# Shaping a minibinder for a hemerythrin-like protein

The target is a hemerythrin-like domain-containing protein from Planctomycetaceae, possibly a single domain of it. Its binding site is mostly helical and mixes nonpolar side chains with threonines and charged groups.

Target sequence: MCASTIDKTQLLNDCRTLEYILLGDLRDVLEETPDDSNLNWTIAIIDTLLTTLPRELDLAESGQYLHLNQREHESHQGEFDSLLSEKHKVYLKLRQLRSELVARGAVETKINRLKYDLHQWMKQLIHHHRNERHLESQLGVPRRYA

Starting binder, 63 residues: MTPEEAIRRLRRIAEYLEQLPSFRVDVDEDGDLVISLYDPDTGEFVEFPSQLFAAVRRRFRRR

Modelled complex:
């Protein structure tokens, strides 16, 4: 890639793309019989997601969220606050689930609950990214020149 | 999941990452993938701390 710049829009989209790919692998692993290899893979996927999500949070807090300049952010402050709060909740929930996965004394009965919770978390992340794309689409309309 | 399947999945992920402008994919001297992510504050690519790409290779190298 010889692009002269990588803007924050491209960075956000690339993080989302990696997250989407990782959700596919996570879904597949969670449907397999639990063993140490699958658990290690699950934790590694989660740790990778826990690296990309803070980067997205940093972008959101810098005021250059969703391809918008500062004035556009101010015009839609309530919507951006809601999306930021939602992203924080998604991030914090994944941290909680990782902690439960590695907790001392994890037992077989907890693993089924954790699988269910991870599936629900994946739906939350997908839903959150759909909300972001929906707002981007609405705001992209004001740039039409017809 | 078999070691062959894990390696296949890892290669697929690396191939996707090479197409994403914000990521760089390299291979170190041990054959492990090294992933870097663009840092907009410095304008530099900084090593992305993901154990996914290293952990699978080390786990299955032991035979």
């Amino acid at each position: 890639m010889c692009a002269s710049t990588i803007d924050k829009t491209q960075l956000l989209n690339d993080c989302r793309t990696l997250e989407y790919i990782l959700l596919g692998d996570l879904r597949d692993v969670l449907e397999e019989t639990p063993d140490d290899s699958n658990l290690n893979w699950t934790i590694a996927i989660i740790d990778t997601l826990l690296t990309t999500l803070p980067r997205e949070l940093d972008l959101a807090e810098s005021g250059q969220y969703l391809h918008l300049n500062q004035r556009e952010h101010e015009s839609h402050q309530g919507e951006f606050d809601s999306l930021l709060s939602e992203k924080h909740k998604v991030y914090l929930k994944l941290r909680q689930l990782r902690s439960e996965l590695v907790a001392r004394g994890a037992v077989e009965t907890k693993i089924n609950r954790l699988k269910y919770d991870l599936h629900q978390w994946m739906k939350q992340l997908i839903h959150h990214h759909r909300n972001e794309r929906h707002l981007e689409s609405q705001l992209g309309v004001p740039r039409r020149y017809a | 999941m078999t070691p062959e399947e894990a390696i296949r999945r890892l290669r697929r992920i690396a191939e996707y990452l090479e197409q994403l402008p914000s990521f760089r994919v390299d291979v170190d001297e041990d054959g492990d993938l090294v992933i870097s992510l663009y840092d907009p504050d410095t304008g530099e690519f900084v090593e992305f701390p993901s154990q996914l790409f290293a952990a699978v290779r080390r786990r299955f190298r032991r035979r």

All structures here are models, and every effect on binding is an estimate that no experiment has checked. Each step makes replacements in the reference, the best design up to that point. Target residues are marked as such, and all others belong to the binder.

## 1. L17→H

L17, in the binder's first helix, rests against target L18. What happens with histidine there?

The variant is predicted to bind more weakly, so the starting design stays the reference. H17 still meets target L18, but F48 loses target T48 and T52, and M1 loses a backbone hydrogen bond to target N38. A polar ring probably suits this leucine partner less well.

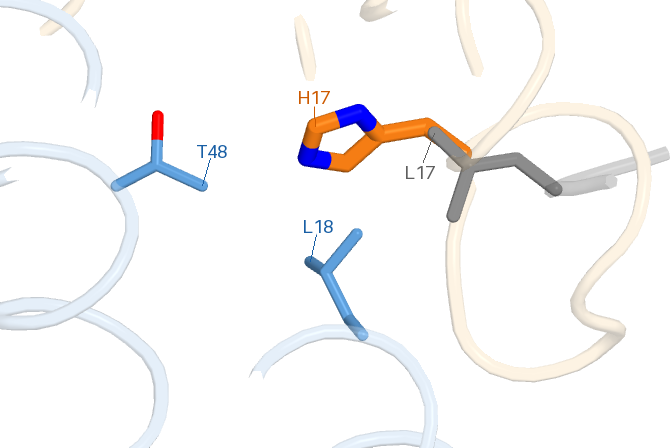
L17→H with target L18 and T48; in close-ups the old side chain is gray, the new one orange and target residues blue. Here and below, any dashes link polar atoms that lie close in one sampled model; only those that persist from model to model count as bonds in the text.

## 2. D39→E + F48→W + L52→Q

Strand residue D39 grazes target R55, loop residue F48 covers target L18, T48, T51 and T52, and L52 in the second helix meets target W41 and A44. How do these replacements fare?

Together they are computed to be unfavorable. E39 gains a salt bridge to target R55 and W48 keeps the old ring's partners, but Q52 moves to target D47, and S50 loses its hydrogen bond to target T48. Giving up the leucine's nonpolar contacts may outweigh the new salt bridge.

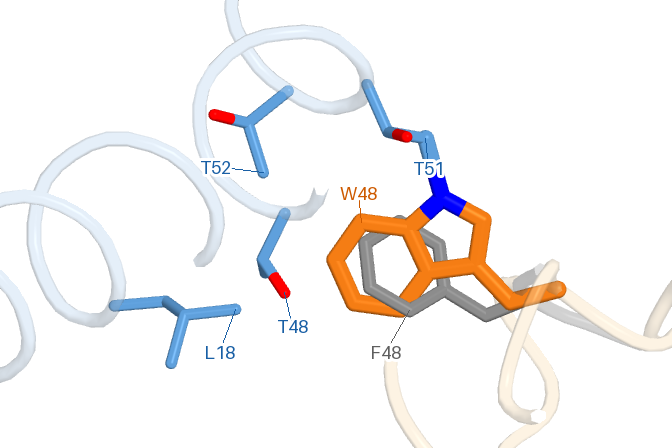
F48→W with target L18, T48, T51 and T52.

## 3. A6→Q + E15→A + Y16→R

In the first helix, A6 skims target W41, E15 has no lasting partner, and Y16 lies against target I21. What does this set do?

It is predicted to strengthen binding, and all three replacements enter the reference. Q6 hydrogen-bonds to target S37 and lies against target W41, R16 retains target I21, and A15 stays clear. M1 adds a backbone bond to target S37, and I13 reaches target I21. Glutamine's longer reach plausibly helps, though no replacement can be credited alone.

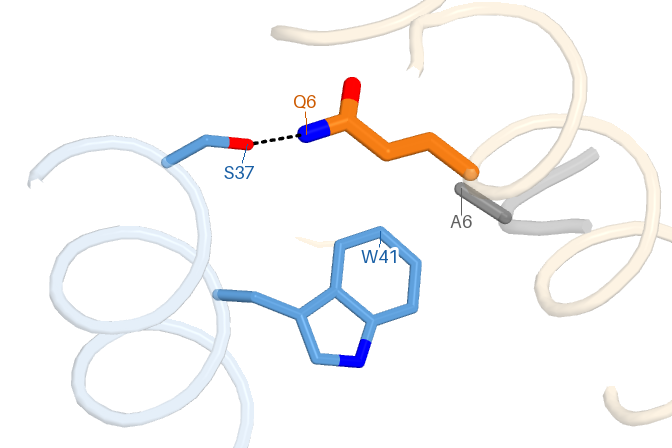
A6→Q with target S37 and W41.

## 4. G43→E

G43, in the third strand, makes no sustained contact with the target. Does an acidic side chain matter here?

Predicted binding is about the same, and the reference keeps glycine. E43 finds no partner either, which probably explains the indifference.

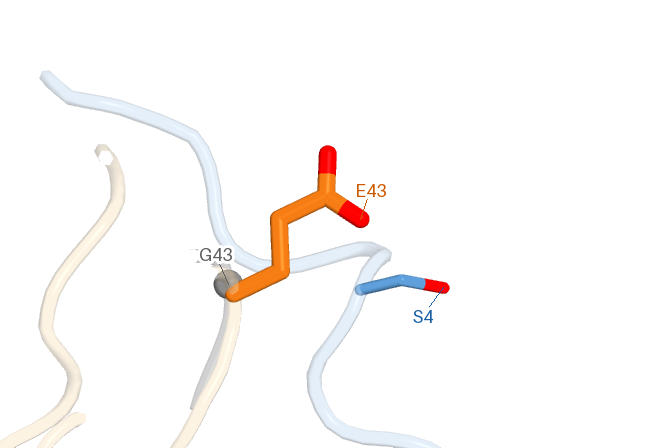
G43→E with target S4.

## 5. L10→A

L10, in the first helix, only brushes target W41. What follows from shortening it?

This design is predicted to bind more tightly and becomes the reference. A10 remains marginal to the interface, while E5 is no longer close to the like-charged target E32 and P49 leaves target T51. Reduced repulsion may contribute, but the contacts offer no firm explanation.

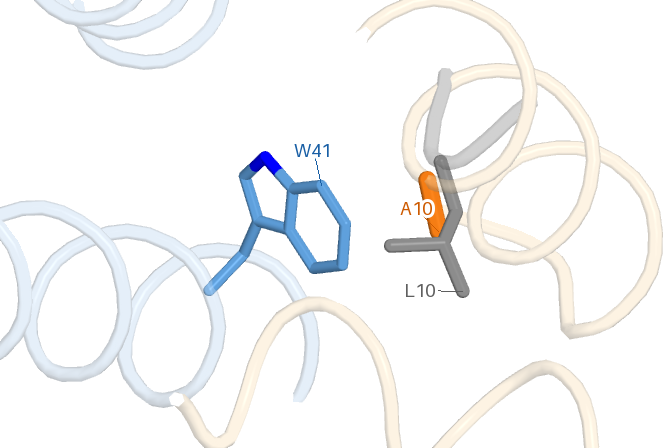
L10→A with target W41.

## 6. R12→E + I13→F + Y38→M

In the first helix, R12 forms a salt bridge with target D25 and I13 touches target I21. Strand residue Y38 meets target I6. How does the variant compare?

It is predicted to bind much more weakly. E12 loses the salt bridge, although R16 picks one up with target D25. F13 switches to target L22, and M38 trades target I6 for a backbone bond to target R55. M1 loses backbone bonds to target S37 and N38. Charge reversal beside an aspartate and extra bulk at 13 are both plausible causes.

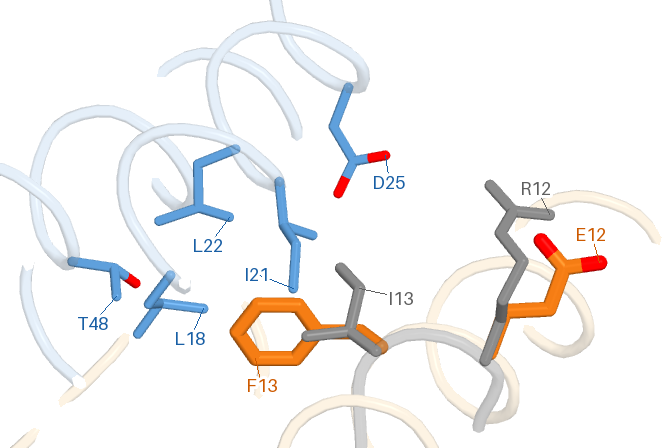
I13→F and R12→E with target L18, I21, L22, D25 and T48.

## 7. R16→K + S22→I + F45→V

R16 leans on target I21, loop residue S22 touches target L11 and hydrogen-bonds to target D14, and strand residue F45 meets target I6. What is the combined effect?

The set is computed to be strongly unfavorable, and no reliable bound arrangement emerges. Isoleucine lacks the hydroxyl that serine offers the aspartate, a possible cause that cannot be separated from the other changes.

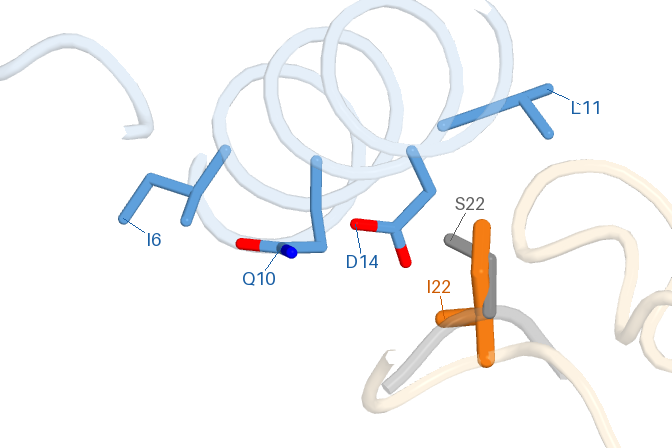
S22→I with target I6, Q10, L11 and D14.

## 8. R12→E + L17→F + L20→A

R12 pairs with target D25, L17 meets target L18, and L20, in the following loop, lies over target D14 and T17. Where do these replacements lead?

They are predicted to weaken binding greatly, leaving the binder's placement uncertain. Repulsion at 12, crowding at 17 and lost surface at 20 could each contribute.

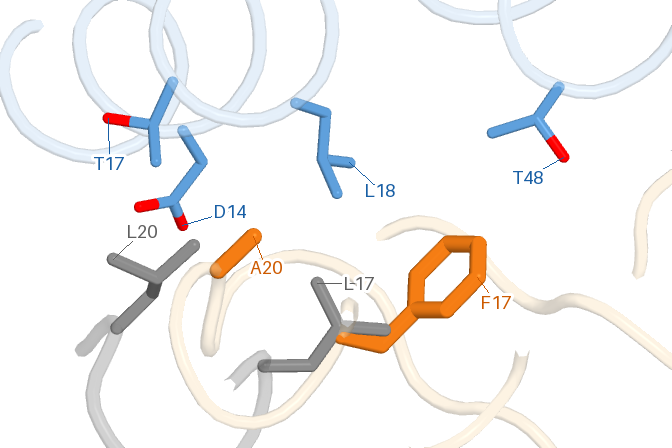
L20→A and L17→F with target D14, T17, L18 and T48.

## 9. F45→Q

The F45 ring sits against target I6. How does glutamine compare?

It is computed to be unfavorable. Q45 lets go of the target, and a new salt bridge between D41 and target K8 does not compensate. The isoleucine seems to prefer a large nonpolar neighbor.

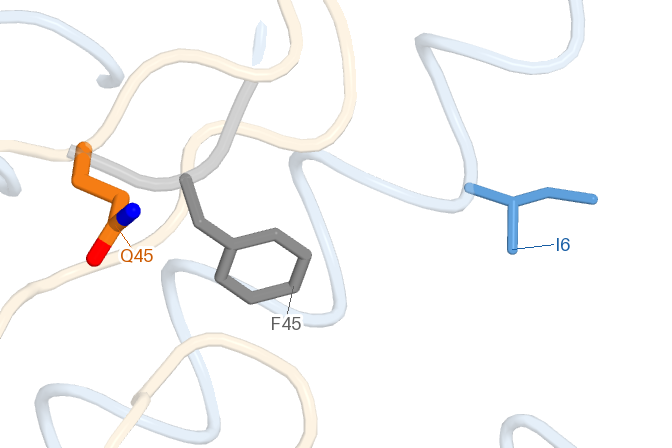
F45→Q with target I6.

## 10. M1→R + I13→K + S50→A

Terminal M1 nestles against target V29, N38 and W41, with backbone bonds to target D35, S37 and N38. I13 touches target I21, and loop residue S50 hydrogen-bonds to target T48. What do the replacements bring?

Predicted binding is far weaker, and the binder settles in a different position. R1 merely grazes target E32, A50 disengages, and Q6 loses target S37 and W41. K13 gains a salt bridge to target D25 and R9 one to target D28, but R9 loses target E32. The new charge pairs apparently cannot make up for the lost close fit.

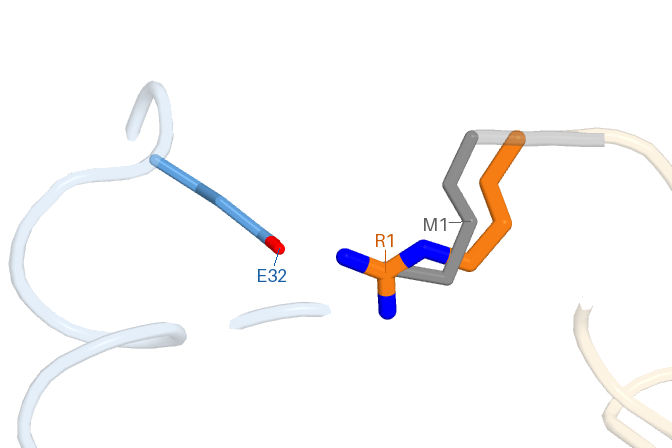
M1→R with target E32, the old binder laid onto the new pose.

## 11. F48→L

F48 spans target L18, T48, T51 and T52. What changes with leucine?

The replacement is predicted to weaken binding. L48 reaches only target T51, I13 loses target I21, and E5 is again near target E32. Leucine is nonpolar but probably too small to cover this patch.

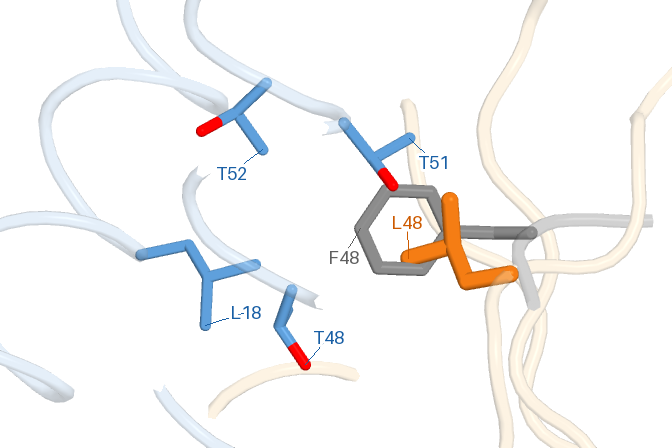
F48→L with target L18, T48, T51 and T52.

## 12. R16→M + L20→H + F45→I

R16 contacts target I21, L20 covers target D14 and T17, and F45 meets target I6. How does this combination perform?

It is computed to be highly unfavorable, and the binder is repositioned. M16 holds target I21, but H20 keeps only target T17 and I45 disengages. P21 and S22 lose target Q10 and L11, respectively. Poorer fit at 20 and 45 may be responsible.

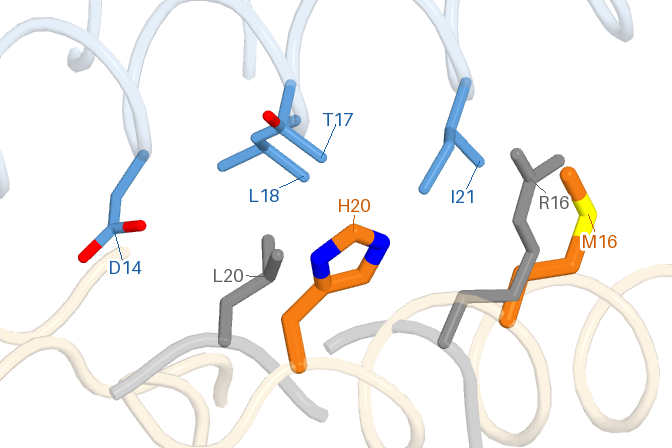
L20→H and R16→M with target D14, T17, L18 and I21.

## 13. F23→A

F23, in the first strand, lies against target D14 and L18. What happens when its ring is removed?

The design is predicted to bind far more weakly. A23 no longer reaches the target, and F45 loses target I6. Since this is the only replacement, the ring appears to be a key support for the interface.

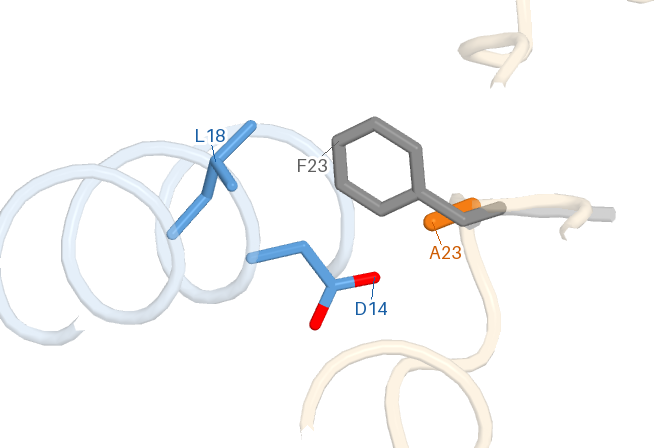
F23→A with target D14 and L18.

## 14. Q6→A + F45→H + S50→D

Q6 engages target S37 and W41, F45 meets target I6, and S50 bonds to target T48. What is the result of changing all three?

A large weakening of binding is predicted. A6 and H45 make only glancing contact, while D50 gives up the hydrogen bond and sits near target D47. Repulsion between the aspartates likely adds to the lost contacts.

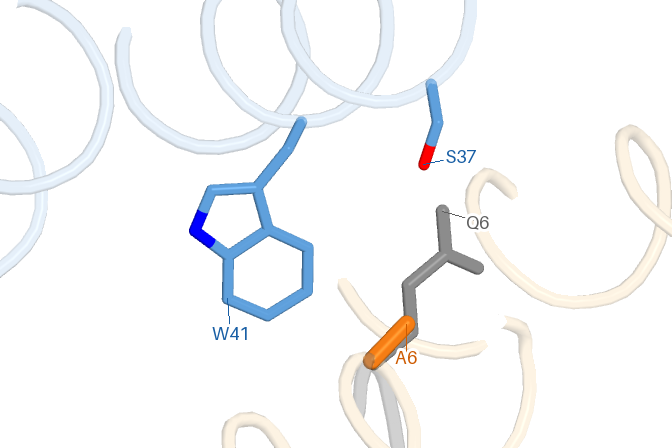
Q6→A with target S37 and W41.

## 15. R12→M + I13→K + L52→K

R12 pairs with target D25, I13 touches target I21, and L52 now lies among target W41, A44, I45 and T48. How does the binder respond?

The variant is predicted to bind much more weakly, with no dependable model of the complex. Placing lysines against nonpolar surfaces may be costly, as may removing the arginine's salt bridge.

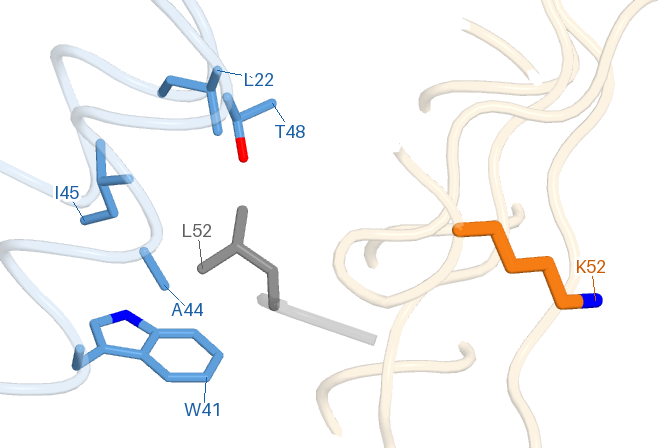
L52→K with target L22, W41, A44, I45 and T48, the variant laid onto the earlier design's pose.

## 16. L20→G

L20 rests across target D14 and T17. What does glycine do in this loop?

It is computed to be very unfavorable. G20 scarcely reaches target D14 and loses target T17, while E5 again approaches target E32. Leucine probably supplies needed surface, and glycine may also loosen the loop.

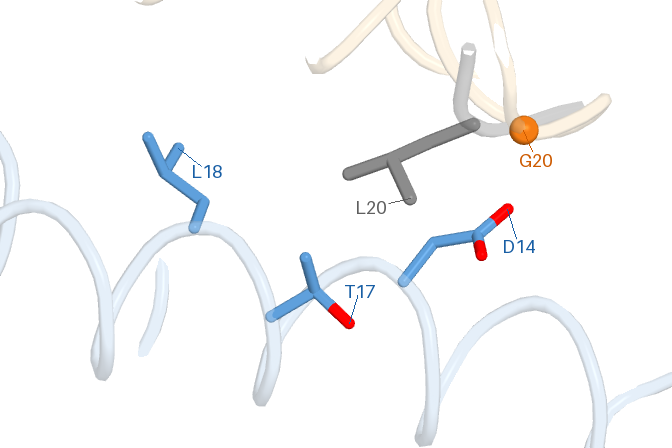
L20→G with target D14, T17 and L18.

## 17. I13→F + P21→L + Y38→F

I13 meets target I21, loop residue P21 touches target Q10, and Y38 contacts target I6. What comes of these replacements?

They are predicted to weaken binding sharply. F13 leaves target I21 for target L22, W41 and T48. L21 and F38 keep their partners and add backbone bonds to target D14 and R55, respectively. As in step 6, M1 loses its bonds to target S37 and N38, and Q6 loses target W41. The shared phenylalanine at 13 may displace the helix, though it is never tried alone.

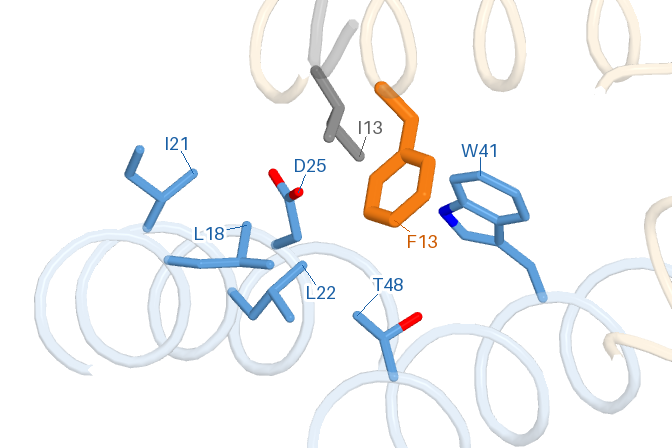
I13→F with target L18, I21, L22, D25, W41 and T48.

## The final design and the target's preferences

The best design comes from step 5. It carries A6→Q + L10→A + E15→A + Y16→R and is predicted, with a confidently modeled interface, to bind far more tightly than the starting binder.

Final sequence: MTPEEQIRRARRIAARLEQLPSFRVDVDEDGDLVISLYDPDTGEFVEFPSQLFAAVRRRFRRR

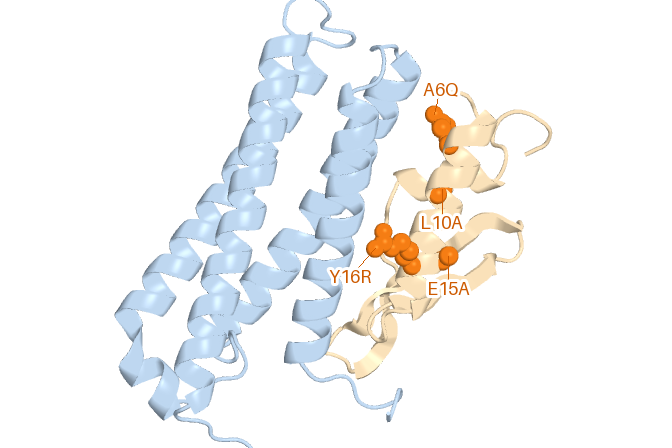
The final complex, with the target pale blue, the binder pale orange and side chains that differ from the start as orange spheres.

The predictions most clearly favor substantial nonpolar side chains along the target's helices: L17, F23 and F48 around target L18, and L20 over target D14 and T17. They also favor F45 against target I6 and a small residue at 10.

Evidence from combined replacements is less direct. It favors M1, Q6 and L52 around target W41, isoleucine at 13 against target I21, arginine at 12 facing target D25, and serines at 22 and 50 to bond with target D14 and T48.

The modeled results argue against shrinking the nonpolar anchors or making them polar. More tentatively, they discourage a ring or lysine at 13 and acidic residues near target D25, E32 or D47. An added salt bridge is not expected to repay the loss of a well-fitted nonpolar contact.